# Mutations in a minibinder against Crl

The target was the sigma factor-binding protein Crl from Enterobacterales.

Target sequence: MGLKSRLIKRFASLGPYLREDQCGDNRFFFDCLAVCVSIKPAPETREFWGWWLELDAQEQTLFYSYRFGLFDKAGNWLDEPIKEPEVQTKVRTTQQDFHIRLKNLVQELEPPFSLSERP

Starting binder sequence: MSEKIRLIVMILYAYAQQGVTQEQKEEIAKSFKKAVDKNELIAALKEALKRYNSSEETKAFIREMIKLLKQ

A model of the two together, with the target as the first chain:
């Protein structure tokens, strides 16, 4: 039985962060475009600082890995370091807020999942 | 739904989180109408409102963007 079909709706309810076409039976992918780099370009070509999250399910544990960087105008995530402290704080706040919601959701599942950082 | 429409929906939700001025909302709507079919984008935004458990502030922002796209 595929875990994806059981959980995809629950994970999608966390917001517009779940990329369903990048999810598999035991793998879930989220991303967040947290801070706009510049408002000068046309809106559809703007870039964002943010994060992306991989969840890997093994038994009743979801292993998470967050990465932080740049969502470029081509729609790709790049491992670009965020250098500005104000931007770092805003990005971290969005990721921390999301993580609390994720943790609460997986604890409410029946049976509940443990949530652990990927080694 | 096209990958470009999906990307634009993600971008609109990012703008909802950051907050933008009314002038910026109007500029964004005008630009997206040039970039993609507005009816397709409106349909995608209505579906997003149904699927996502977003804040009332975010929902209000997306509903306003739909209104601007219809103009």
């Amino acid at each position: 039985m595929g875990l994806k079909s059981r959980l995809i709706k629950r994970f999608a309810s966390l917001g517009p962060y779940l990329r369903e076409d990048q999810c598999g039976d035991n793998r879930f992918f989220f991303d967040c475009l947290a801070v706009c780099v510049s408002i000068k370009p046309a809106p559809e070509t703007r870039e964002f600082w943010g994060w992306w999250l991989e969840l890997d399910a093994q038994e009743q544990t979801l292993f998470y890995s967050y990465r932080f960087g740049l969502f470029d105008k081509a729609g790709n995530w790049l491992d670009e370091p965020i250098k500005e402290p104000e931007v770092q704080t805003k990005v971290r706040t969005t990721q921390q807020d999301f993580h609390i919601r994720l943790k609460n959701l997986v604890q409410e599942l029946e049976p509940p999942f443990s949530l652990s950082e990927r080694p | 739904m096209s990958e470009k429409i999906r990307l634009i929906v993600m971008i609109l939700y990012a703008y909802a989180q950051q907050g933008v001025t009314q002038e910026q909302k109007e500029e964004i709507a005008k630009s997206f109408k040039k970039a993609v079919d507005k009816n397709e984008l409106i349909a995608a935004l209505k579906e997003a409102l149904k699927r996502y458990n977003s804040s009332e502030e975010t929902k209000a922002f997306i509903r306003e963007m739909i209104k601007l796209l219809k103009q």

All structures and binding outcomes described here were predicted computationally, and none was measured in an experiment.

## Binder helix 1 and the target strand around L33

Given M1→P and A14→V, the first variant was expected to far surpass the starting design in binding. Binder position 1 made no steady contact before or after. In helix 1, A14 had rested against target L33 and F48, and valine also reached A34 and V35. Fuller nonpolar packing may have helped, although neither mutation was tested alone. This variant became the template, the design on which further mutations were made.

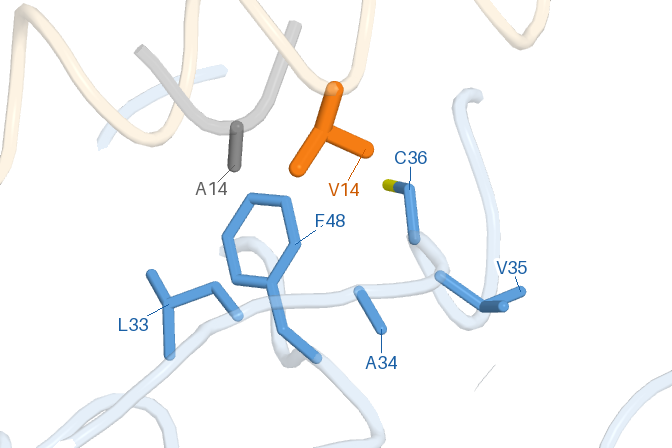
A14→V beside target L33, A34, V35, C36 and F48, with the old side chain gray, the new one orange and target residues blue. Here and below, any dashes link polar atoms that lie close in one sampled model; the text counts only contacts that most of the models share.

With Q18→M and Q24→E included, the binder was predicted to track the template closely. Methionine gave up a hydrogen bond to the target C36 backbone but lay against C36 and I39, while binder position 24, in helix 2, nearly lost contact with I39. These changes may have offset each other, and the template was kept.

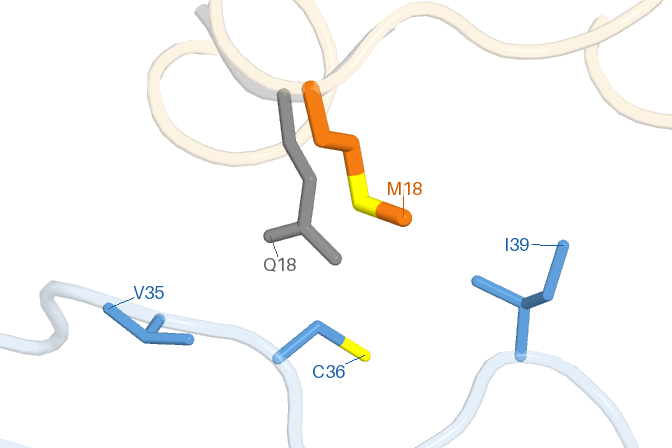
Q18→M with target V35, C36 and I39.

Carrying Y15→T and I28→Y, the binder was predicted to bind far worse than the template. Binder Y15 had contacted target C36, I39 and F48 and hydrogen-bonded to R46, while binder I28 had met target P43. Threonine probably lacked the reach of tyrosine, but no reliable pose emerged to show the effect of either mutation.

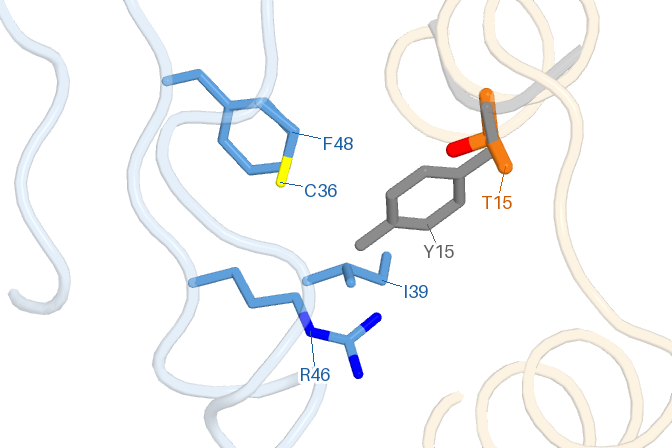
Y15→T laid onto the template's pose, with target C36, I39, R46 and F48.

For V14→N with Y15→E, predicted binding moved steeply downward from the template. In a shifted pose, asparagine hydrogen-bonded to target Y17 and the L33 backbone, while glutamate found no steady partner. Both positions lost target F48, suggesting that this polar pair was poorly suited to a largely nonpolar patch.

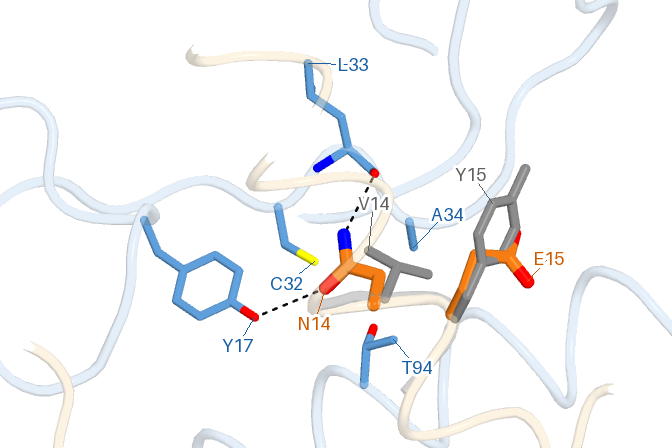
V14→N and Y15→E, with the template laid onto the new pose near target Y17, L33, A34 and T94.

## Contacts near target R19 and R46

After E3→Q and M10→V, the binder was modelled as holding the target far more loosely than the template did, and its placement was uncertain. In helix 1, E3 had formed a salt bridge with target R19, and M10 had spanned target P16, Y17, D31, C32 and L33. Either the lost charge or the shorter, branched valine could have been responsible.

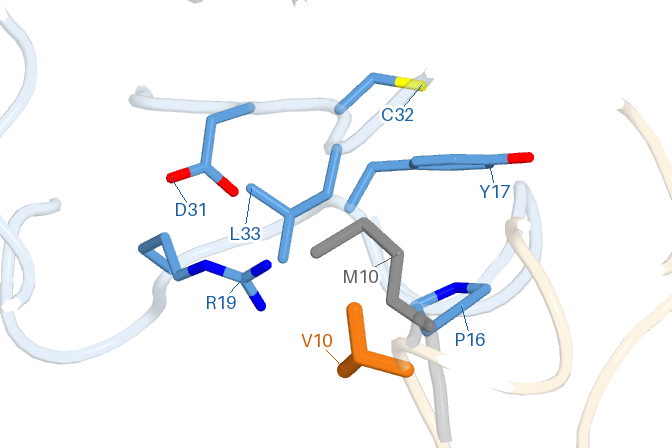
M10→V with target P16, Y17, R19, D31, C32 and L33.

E27→Q and R51→Y left predicted binding about unchanged, and neither was retained. In helix 2, glutamine stayed against target P43 but lost the salt bridge to R46. In helix 3, tyrosine lost the arginine's hydrogen bond to the target A12 backbone and made no lasting contact. Neither polar interaction therefore appeared essential.

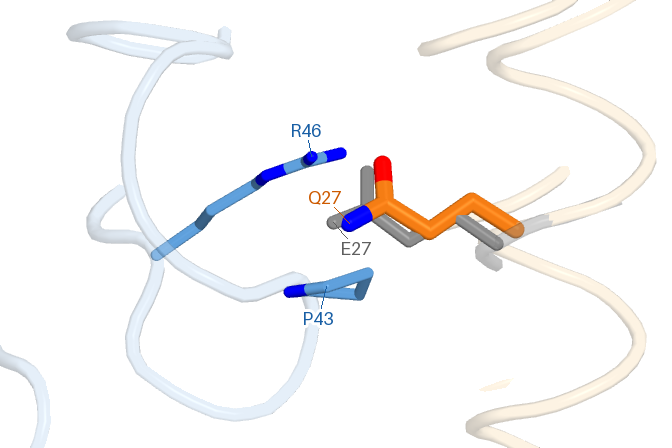
E27→Q with target P43 and R46.

Given L7→V and E27→R, the variant was expected to fall far short of the template, and it could not be placed with confidence. Binder L7 had leaned on target F71, which valine might not reach. Arginine at binder position 27 might also have repelled target R46, a harsher change than the earlier removal of charge.

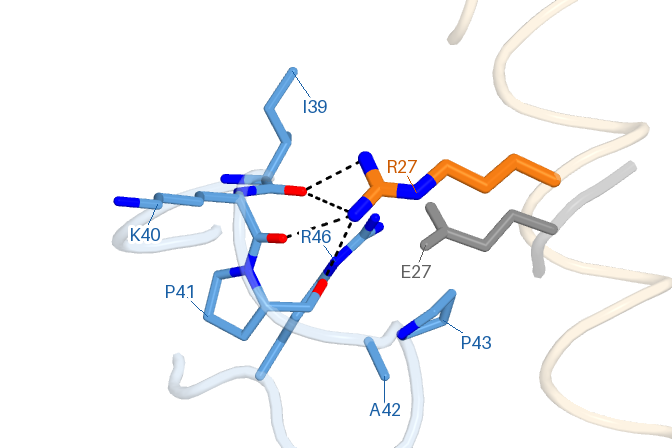
E27→R with target I39, K40, P41, A42, P43 and R46.

With R6→E and M10→R present, the binder was predicted to underperform the template by a wide margin. Binder R6 had hydrogen-bonded to the backbone of target loop residues P16 and Y17 and formed a salt bridge with D31. Glutamate kept none of this, and the pose moved. The new R10 paired with target D31 but sat near the like-charged R19, so it may have been a poor substitute.

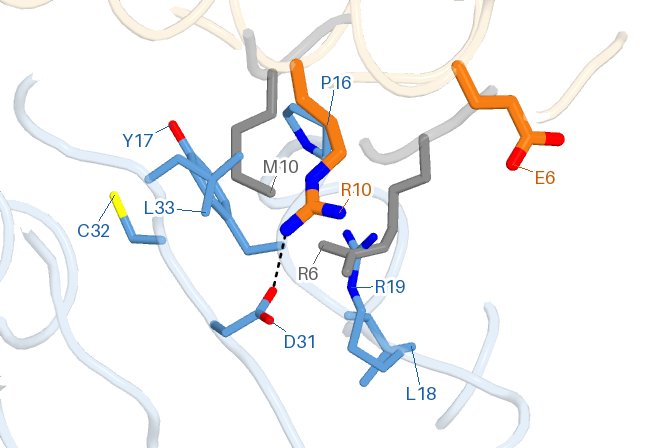
R6→E and M10→R with target P16, Y17, R19, D31 and L33.

Carrying I11→V and Y15→I, the binder was computed to bind far worse than the template. As the pose shifted, position 11 in helix 1 kept target F48 but lost L33, and isoleucine at position 15 had no stable contact. Nonpolar character alone seemed insufficient when both side chains were made smaller.

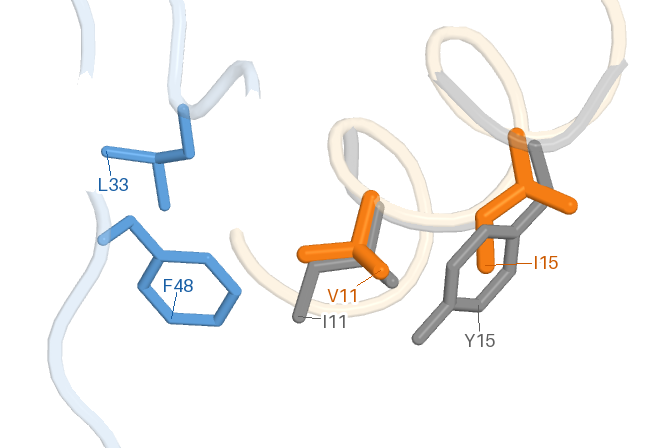
I11→V and Y15→I, with the template laid onto the new pose near target L33 and F48.

For R6→W with V9→F, the predicted direction of binding was sharply downward from the template, with no dependable pose. Tryptophan could not supply the arginine's salt bridge to target D31. Phenylalanine may also have crowded target P16, against which binder V9 had rested.

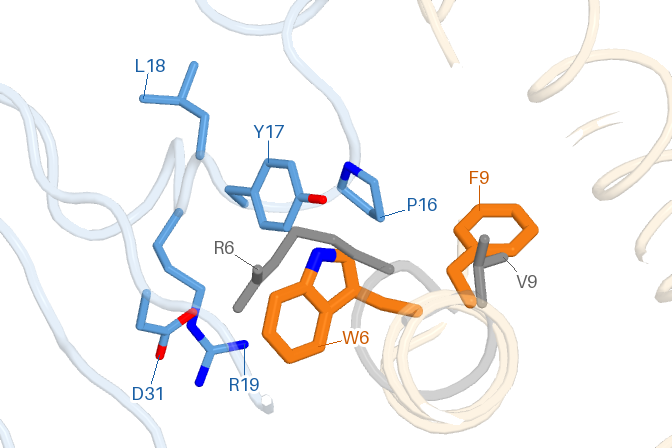
R6→W and V9→F with target P16, Y17, L18, R19 and D31.

## The surface around target L33 and F48

After I11→K and S31→A, the binder was predicted to hold the target more tightly than the template did. Lysine lay against target L33 and F48 as isoleucine had, presumably using the hydrocarbon part of its side chain. In helix 2, alanine kept target P43 but lost the serine's hydrogen bond to E44. These contacts did not explain the gain. The variant became the new template.

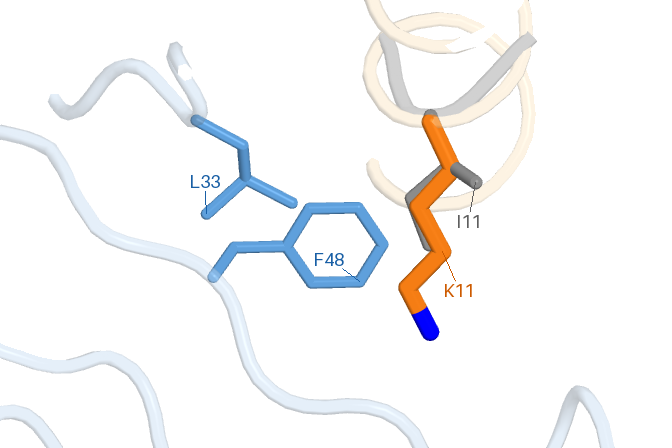
I11→K with target L33 and F48.

V14→G and Q18→E made little difference to predicted binding and were not adopted. Glycine only grazed target L33 and F48, while glutamate preserved the contact with target V35 and the hydrogen bond to the C36 backbone. The pose shifted, bringing binder I8 onto target E44 and binder M10 onto target R19 and F71, which may have compensated for the missing valine.

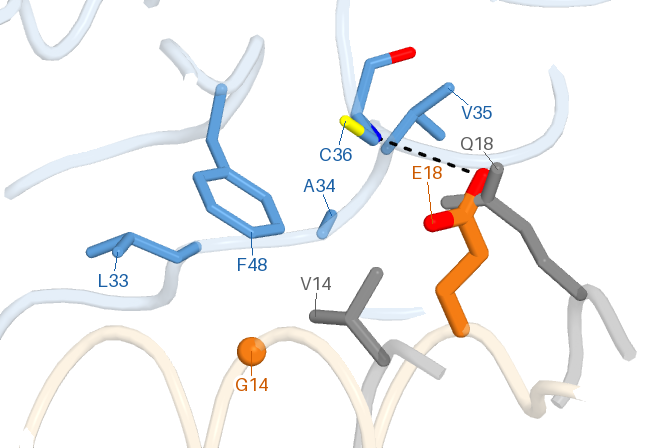
V14→G and Q18→E with target L33, A34, V35, C36 and F48.

Given E3→W and V14→W, the variant was expected to bind far less well than the template. Binder W3 reached target A74 and G75 but lost the salt bridge to R19. Binder W14 kept the valine's partners and added a hydrogen bond to the target A34 backbone. However, the pose changed and binder R6 lost its hold on target P16, a possible cost of accommodating the large rings.

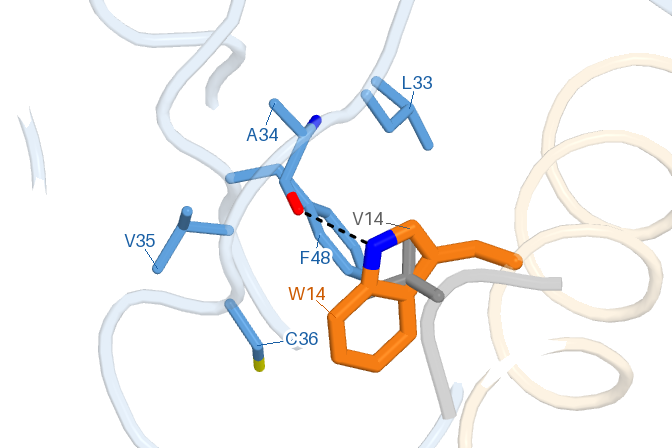
V14→W with target L33, A34, V35, C36 and F48.

With R6→E and V14→G included, the binder was predicted to lag far behind the template. Glutamate again had no steady partner, glycine only brushed target L33, A34 and F48, and binder E3 parted from target R19 in an altered pose. Since glycine had been tolerated alongside Q18→E, the loss of R6 seemed the likelier cause, though it was not isolated.

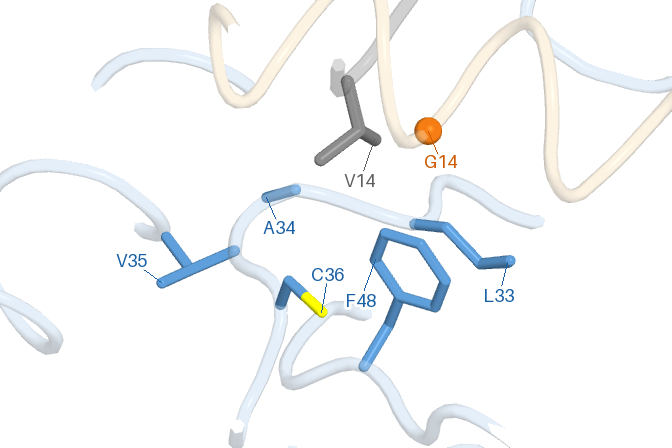
V14→G with target L33, A34, V35, C36 and F48.

## The N-terminal turns of binder helix 1

Carrying R6→K and Y15→F, the binder was modelled as binding far worse than the template. Lysine kept the positive charge but only skimmed target L18, R19 and E20. Phenylalanine stayed against target C36, R46 and F48 but lost I39 and the hydrogen bond to R46. The result suggested a role for arginine's guanidinium group, tyrosine's hydroxyl, or both.

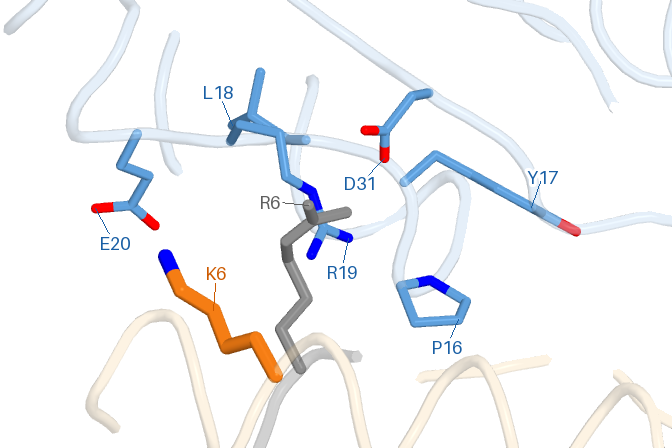
R6→K with target P16, Y17, L18, R19, E20 and D31.

For R6→L with K11→L, predicted binding dropped far below that of the template, and no trustworthy pose was found. Leucine could not reproduce the polar bonds from binder R6 to target P16, Y17 and D31. At binder position 11 it seemed chemically compatible with target L33 and F48, but its separate effect remained unknown.

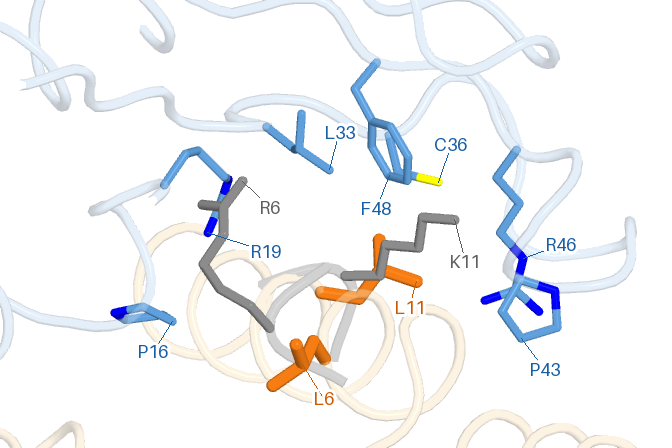
R6→L and K11→L with target P16, R19, L33, C36 and F48.

After E3→F and E27→D, the binder was expected to hold the target far more loosely than the template did. Phenylalanine touched target R19 without a salt bridge, while the shorter aspartate scarcely reached target P43 and no longer paired with R46. That pairing had seemed dispensable earlier, so the lost R19 salt bridge or the reduced P43 contact may have mattered more.

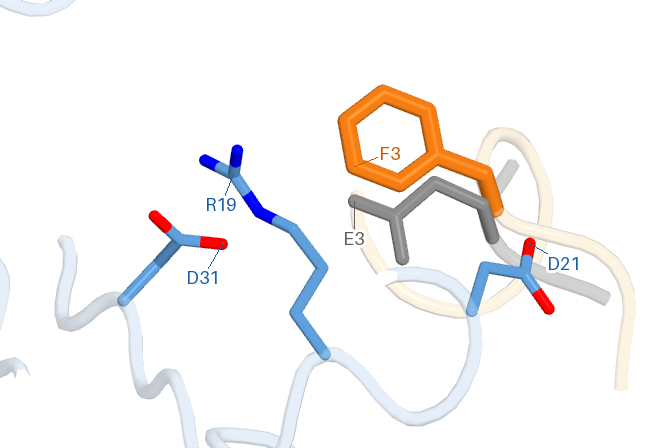
E3→F with target R19, D21 and D31.

## The interface as a whole

The best design carried M1→P, I11→K, A14→V and S31→A. It was predicted to bind far better than the starting design, with a confidently modelled interface.

Final binder sequence: PSEKIRLIVMKLYVYAQQGVTQEQKEEIAKAFKKAVDKNELIAALKEALKRYNSSEETKAFIREMIKLLKQ

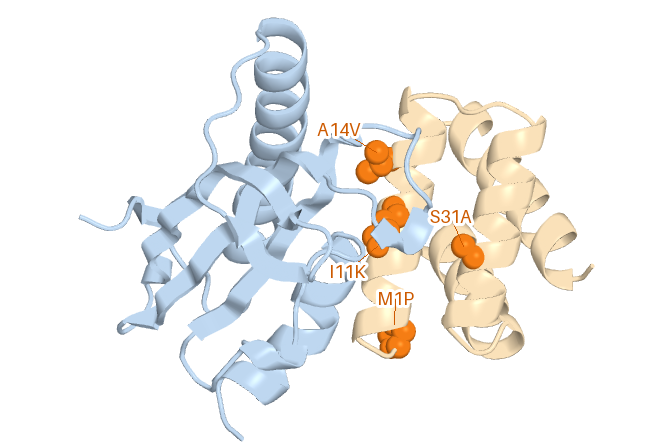
The final complex, with the target pale blue, the binder pale orange and side chains that differ from the start shown as orange spheres.

Because mutations came in pairs, the preferences at single positions remained inferences. The predictions favored an interface carried by binder helix 1, with arginine at position 6 to engage target D31 and the P16 and Y17 backbone, and tyrosine at position 15 to cover target C36, I39 and F48 and bond to R46. They also favored keeping binder E3 opposite target R19, binder L7 on target F71, and the long, flexible binder M10 between target P16 and L33.

Other binder positions allowed some latitude. Lysine or isoleucine at 11 reached target L33 and F48, and valine fitted at 14, where glycine was tolerated in one pairing. Position 18 accepted glutamine, glutamate or methionine against target C36. Facing target P43, position 27 accepted glutamate or glutamine, and position 31 alanine or serine.

The predictions disfavored every variant that replaced binder E3, R6, M10 or Y15, even conservatively. They also disfavored the pairings that put valine at binder position 7 or 11, asparagine or tryptophan at 14, or arginine or aspartate at 27.